Substitutions in a nanobody modelled against a bacterial aromatic ring hydroxylase

Target hydroxylase: MIHESTVLDALMDVIDPELGINIVDLGLIYGIEIDEEGDDRGISIQFTLTYPGCPVGDLIQSEIVRVVTEATGLPVGATIIWNPPWNMERMSEAARLELGYPI

Starting nanobody: QVQLVESGGGLVQPGGSLRLSCAASGFTFSSYKMNWYRQVPGQGLEWVTSIGLRGKTLYADSVKGRFTVSRDNPKSTVSLQMNSLKPEDTGVYYCMAINIENLGKVHWGQGTQVTVSS

A model of the two together, with the target as the first chain:
Amino acid sequence: MIHESTVLDALMDVIDPELGINIVDLGLIYGIEIDEEGDDRGISIQFTLTYPGCPVGDLIQSEIVRVVTEATGLPVGATIIWNPPWNMERMSEAARLELGYPI
Amino acid sequence: QVQLVESGGGLVQPGGSLRLSCAASGFTFSSYKMNWYRQVPGQGLEWVTSIGLRGKTLYADSVKGRFTVSRDNPKSTVSLQMNSLKPEDTGVYYCMAINIENLGKVHWGQGTQVTVSS
């Protein structure tokens, strides 16, 4: 049985290269769906980017698929979701401090 | 008027070095993370490196160990030292400024050409 925490731990290895912060601490992960059996076997990741047109979006998507596939051994799909739009309040406090912004 | 002006590009032989500079004006430079991107012929825009407000750096795997980014906040400049240049490094290099609190106003320079050819 694969727990959501296993997927989240793998996702912490994915870094937004423009910001230097992992995508979990940035609050970019909107959903994780794990199906271990049946016709829908696989993992679906819903994620966003900090702004539309971000040039590293494809790199982030590819890294999500790679790290979650390596951690779980299941087929992985990653889908960009734009609604609701990302905002700074989705970041962890530690990520905001790391970026040098006041809390 | 926000401006980012790249300079230092040119023609260099493989194995050579170049130093790019990006001069910024019209915004509070110390509040922005700075990035270098490149447009390589036959490919899309490729992220090269970033440098954070406090100097933390990240590099694309293709340039690690060869390129060094630095910033000088008093002079409002970011620099890219490029060593051991390869033909695949040929492209137009752009600096880009981003502040997460103002993501609607990402700033791009006009680019400087780097050509690595014998």

The target site was mostly loop: P17, E18, L19, T50, Y51, P55, V56, W86, M91, G100 and Y101, with G20 and I21 in a strand and M88, E98 and L99 in helices. Numbering is sequential along each chain, without an antibody scheme. Every structure and outcome here was predicted, and no binding was measured. Each mutant was built on and compared with the best design so far, the reference, initially the starting nanobody.

The first mutant was R54->Y in CDR2 + E101->K in CDR3. The starting nanobody had no reliable placement on the target, so neither old residue had known contacts. The mutant underperformed in silico and was equally hard to place.

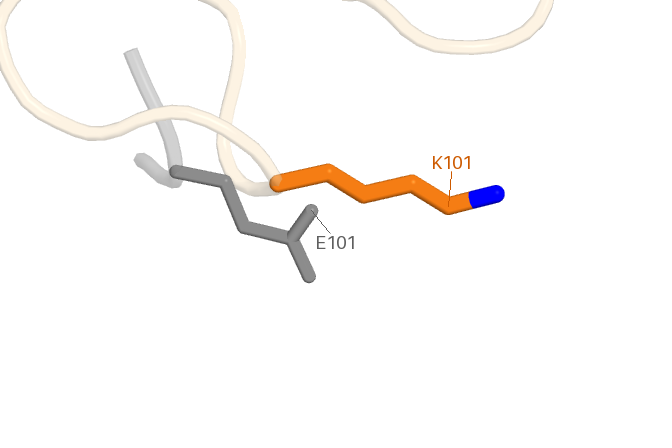
E101->K, old binder overlaid on the new pose, with the old side chain gray and the new orange; target residues, blue in these close-ups, are too distant to appear. The close-ups each come from a single predicted structure, whose polar contacts are dashed; the text counts only contacts that most of the models share.

L53->Y + I98->Y exchanged aliphatic residues in CDR2 and CDR3, also without known partners, for aromatics. It underperformed, and the added rings brought no convincing pose.

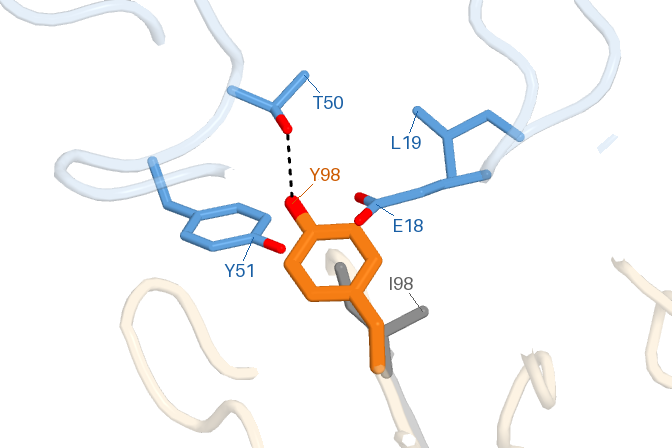
I98->Y with target E18, L19, T50 and Y51.

R54->G + E101->D removed the unplaced arginine side chain and shortened the acid. In silico this underperformed, with docking too uncertain to say why.

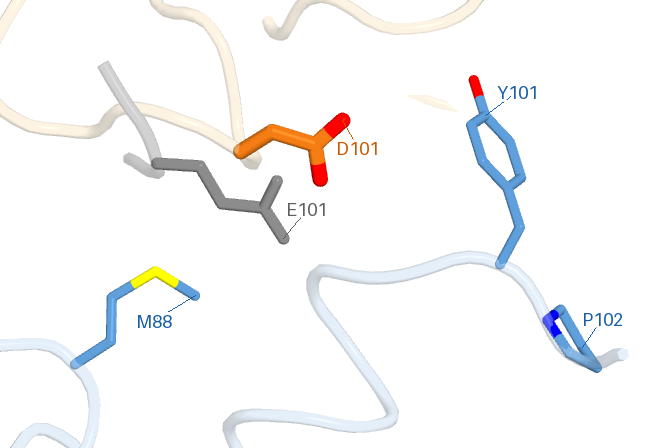
E101->D with target M88, Y101 and P102.

S50->I + E101->Q replaced a CDR2 hydroxyl and the CDR3 charge, neither with an assignable contact. The pair underperformed and left the binding mode unresolved.

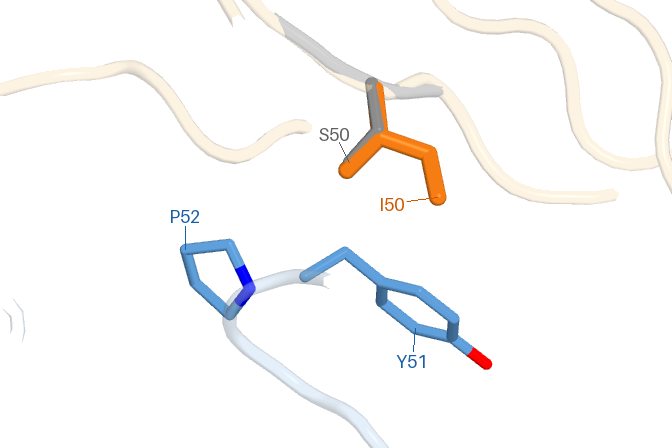
S50->I with target Y51 and P52, old binder overlaid on the new pose.

S50->W + L58->I changed two CDR2 residues whose partners were likewise unknown. It underperformed the starting design, again without a trustworthy interface to interpret.

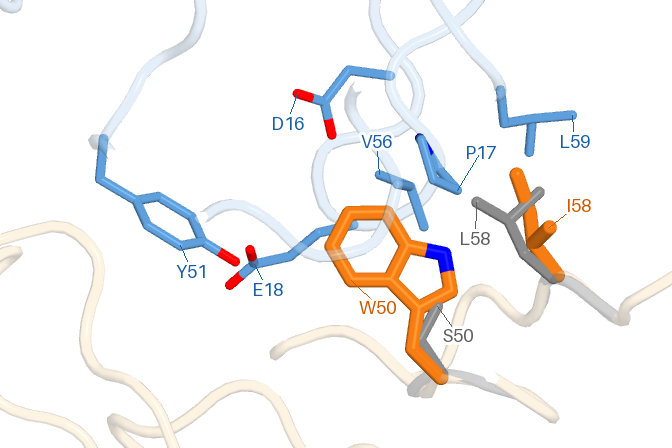
S50->W + L58->I with target P17, E18, Y51 and V56, old binder overlaid on the new pose.

R54->N + G104->Q put amides at two unplaced positions in CDR2 and CDR3. This mutant outperformed by a wide margin in silico and became the reference. A defined pose emerged, with binder Q104 hydrogen-bonded to the target's T50 backbone and lying against its Y51, while binder N54 made no consistent contact. The glutamine may have supplied a foothold that glycine could not, though neither substitution was tested alone.

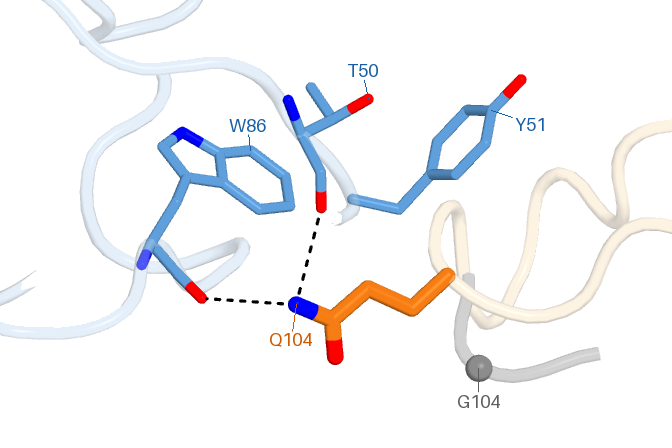
G104->Q with target T50, Y51 and W86, old binder overlaid on the new pose.

Next came K33->F in CDR1 + I98->R. The lysine had touched target L19 and hydrogen-bonded to its backbone, and the isoleucine had rested on target E18 and L19. The mutant outperformed the reference and replaced it. Binder F33 lay against target L19 and L99, while binder R98 formed a salt bridge with target E18, hydrogen-bonded to T50 and packed against Y51. Both plausibly suited their surroundings, a ring among leucines and a cation beside an acid. Binder K56 gained a bond to the target's G20 backbone, although binder L103 left target L99 and binder Q104 left target T50 and Y51.

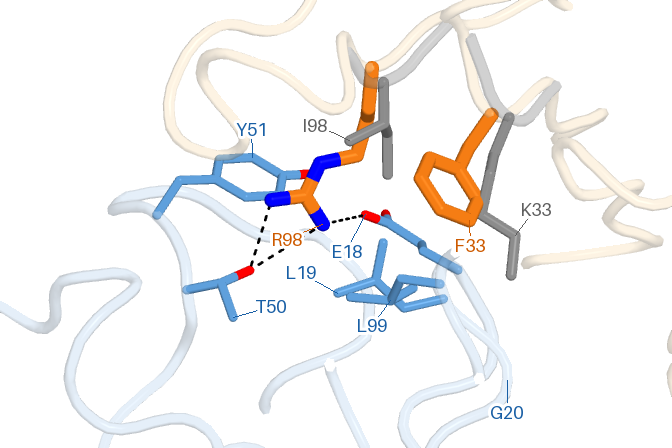
I98->R + K33->F with target E18, L19, T50, Y51 and L99.

In L58->M + Q104->L, the old leucine had touched target P17, and the glutamine had by then bonded to the target's W86 backbone. The result underperformed in silico. The methionine reached target I15 as well as P17, and the new leucine met target Y51, but this packing perhaps failed to repay the lost hydrogen bond.

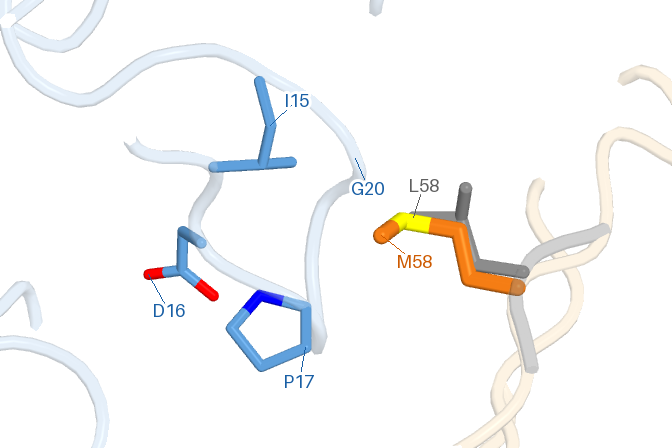
L58->M with target I15, D16, P17 and G20.

L58->N + L103->N made two leucines polar, the first having contacted target P17 and the second target L19 and W86. It outperformed and was carried forward. Binder N58 only grazed target P17, L19 and G20, and binder N103 had no stable partner. Elsewhere, binder F33 and L53 gained target Y101 and binder N54 bonded to the target's E98 backbone, while binder I100 lost target L99. The benefit may therefore have come indirectly, from the loops settling differently.

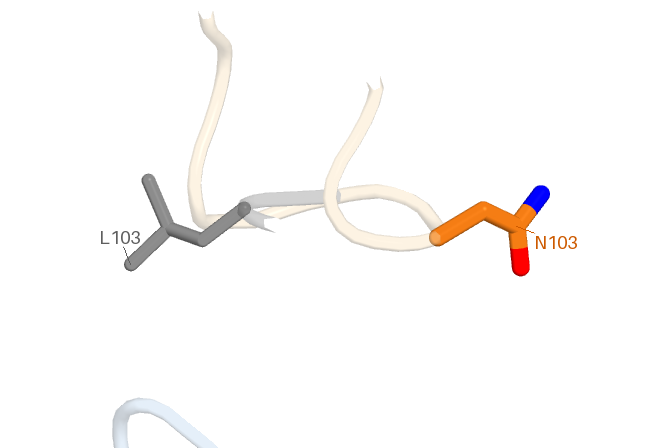
L103->N, old binder overlaid on the new pose, with no target residue near enough to draw.

K56->S + R98->Q removed two positive charges. The lysine had bonded to the target's G20 backbone and paired with its E98, and the arginine had engaged target E18, T50 and Y51. This mutant underperformed severely in silico, and no reliable pose remained. Losing both salt bridges was the likely cause, although their shares could not be separated.

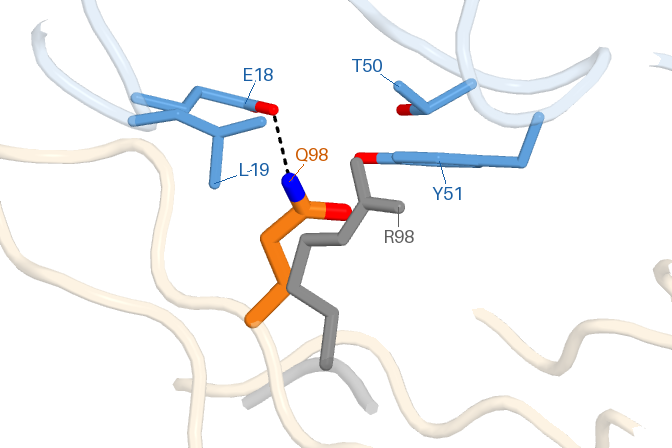
R98->Q with target E18, L19, T50 and Y51.

L53->Y + I100->A altered two residues that flanked target Y101, the isoleucine also touching target W86. It underperformed by a large margin. The new tyrosine touched target L99 and bonded to the backbone of L99 and G100. The alanine kept target Y101, adding a hydrogen bond through its own backbone, but no longer reached W86, which binder Q104 also lost. The extra bonds apparently could not replace nonpolar packing around the target's aromatics.

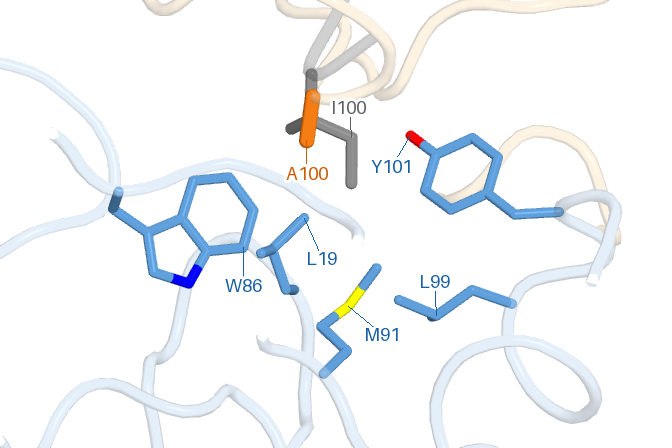
I100->A with target L19, W86, M91, L99 and Y101.

With L53->G + K56->F, the contacts at stake were the leucine's with target Y101 and the lysine's with target G20 and E98. The mutant underperformed in silico. The glycine made no lasting contact, and the phenylalanine lay on target L19 and G20, unable to form a salt bridge. Binder F33 also lost target Y101, and binder Q104 lost target W86, suggesting a wider loosening.

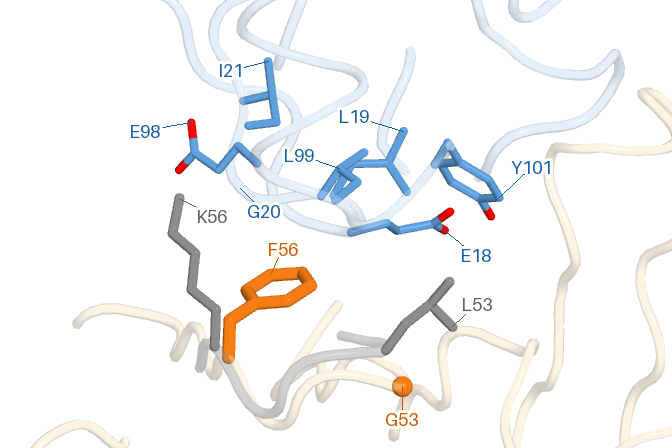
K56->F + L53->G with target L19, G20, E98 and Y101.

F33->W + R98->K kept the chemical class of both the ring that touched target L19, L99 and Y101 and the cation that held target E18, T50 and Y51. It underperformed heavily, and the nanobody could no longer be placed with confidence. Tryptophan may have been too bulky, or lysine unable to reproduce arginine's spread of hydrogen bonds.

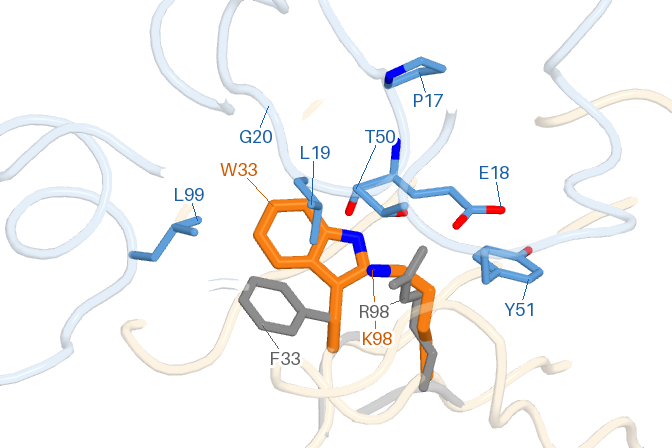
F33->W + R98->K with target E18, L19, T50, Y51 and L99, mutant overlaid on the earlier pose.

L53->I + I100->V reshaped the leucine on target Y101 and trimmed the isoleucine on target W86 and Y101. This outperformed in silico and became the reference. Both new residues kept those partners. Binder N103 now bonded to the backbone of target T50 and W86, and binder N54 touched target G100, although binder Q104 lost target W86. Compact branched side chains may have let the neighboring residues seat more closely.

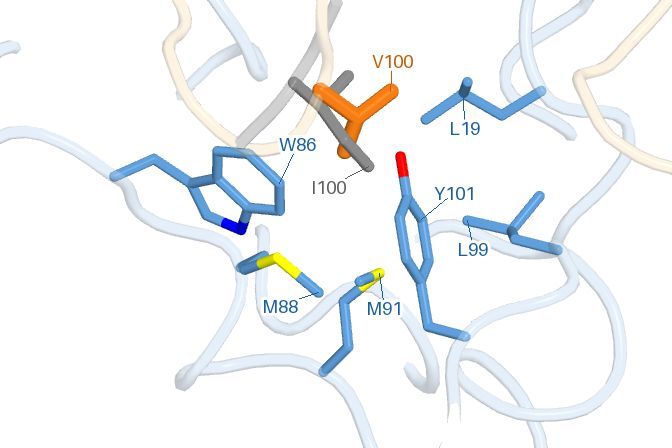
I100->V with target L19, W86, M88, M91, L99 and Y101.

N54->M + E101->Y replaced an asparagine that bonded to the target's E98 backbone and touched its G100, and a glutamate that lay against target M88 and Y101. The mutant underperformed sharply. The methionine retained only target G100, the new tyrosine only target M88, and binder N103 lost its bond to target W86. The two missing backbone bonds probably contributed.

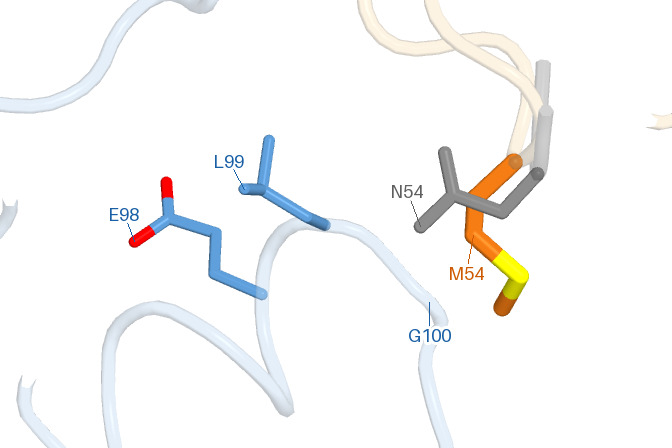
N54->M with target E98, L99 and G100.

F33->P + N54->K exchanged the ring on target L19, L99 and Y101 and the amide beside target E98 and G100. In silico it greatly underperformed, leaving no dependable pose. Proline presumably could not cover the hydrophobic patch and may have distorted CDR1, while the lysine may have disrupted the backbone bond.

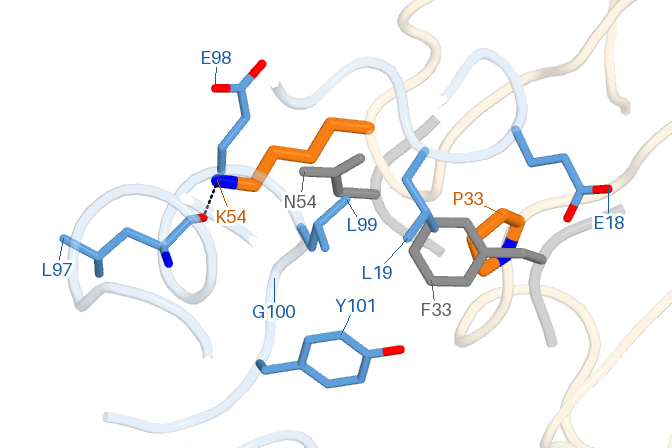
F33->P + N54->K with target L19, E98, L99, G100 and Y101.

S50->I + R98->Y changed two partners of target E18. The serine had bonded to the backbone of target P17 and E18, and the arginine had supplied the salt bridge while contacting target T50 and Y51. This mutant underperformed by far. The isoleucine merely touched E18, and the tyrosine bonded to T50 and packed against Y51 without pairing with the acid. Binder Y37 and M96 gained target Y51 and binder N58 bonded to the target's E18 backbone, but binder N35, Y37 and L45 lost target E18, V56 and P55, respectively. Weakening the polar hold on E18 likely shifted the interface.

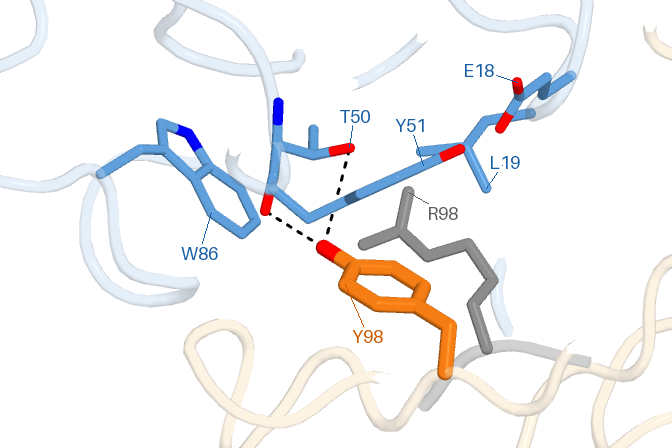
R98->Y with target E18, L19, T50, Y51 and W86.

The best design overall carried K33->F + L53->I + R54->N + L58->N + I98->R + I100->V + L103->N + G104->Q. It far outperformed the start in silico and had a confidently predicted interface.

Final nanobody: QVQLVESGGGLVQPGGSLRLSCAASGFTFSSYFMNWYRQVPGQGLEWVTSIGINGKTNYADSVKGRFTVSRDNPKSTVSLQMNSLKPEDTGVYYCMARNVENNQKVHWGQGTQVTVSS

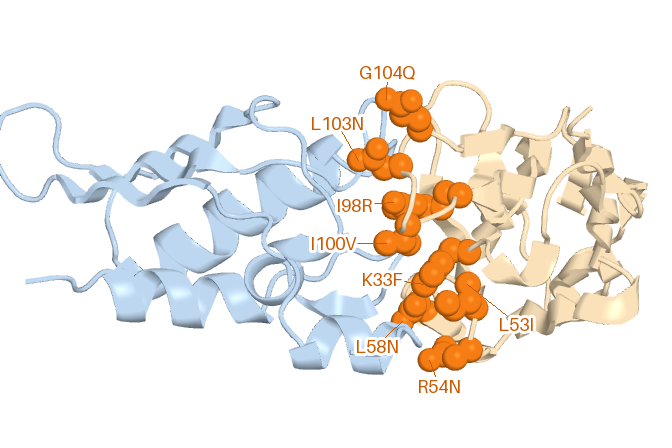
The final complex, target pale blue and binder pale orange, with side chains that differ from the start as orange spheres.

The predictions favored a polar hold on target E18, with a salt bridge from binder R98, a hydrogen bond from binder Y37 and backbone bonds from the small binder S50. Binder K56 supplied a second salt bridge, to target E98. Around target L19, W86, L99 and Y101, they favored moderately sized hydrophobic side chains: binder F33, I53 and V100. Amides at binder 54 and 103 suited the target's backbone at E98, T50 and W86, and binder E101 rested on target M88 and Y101. Framework residues Y37, L45, W47 and W108 covered the target's P17, P55 and V56.

Since substitutions always came in pairs, these preferences remain inferences. The predictions argued against removing either salt bridge, swapping the hydrogen-bonding residues at binder 50 and 54 for hydrophobic ones, replacing the phenyl ring at 33, putting tyrosine or glycine at 53, or shrinking 100 to alanine.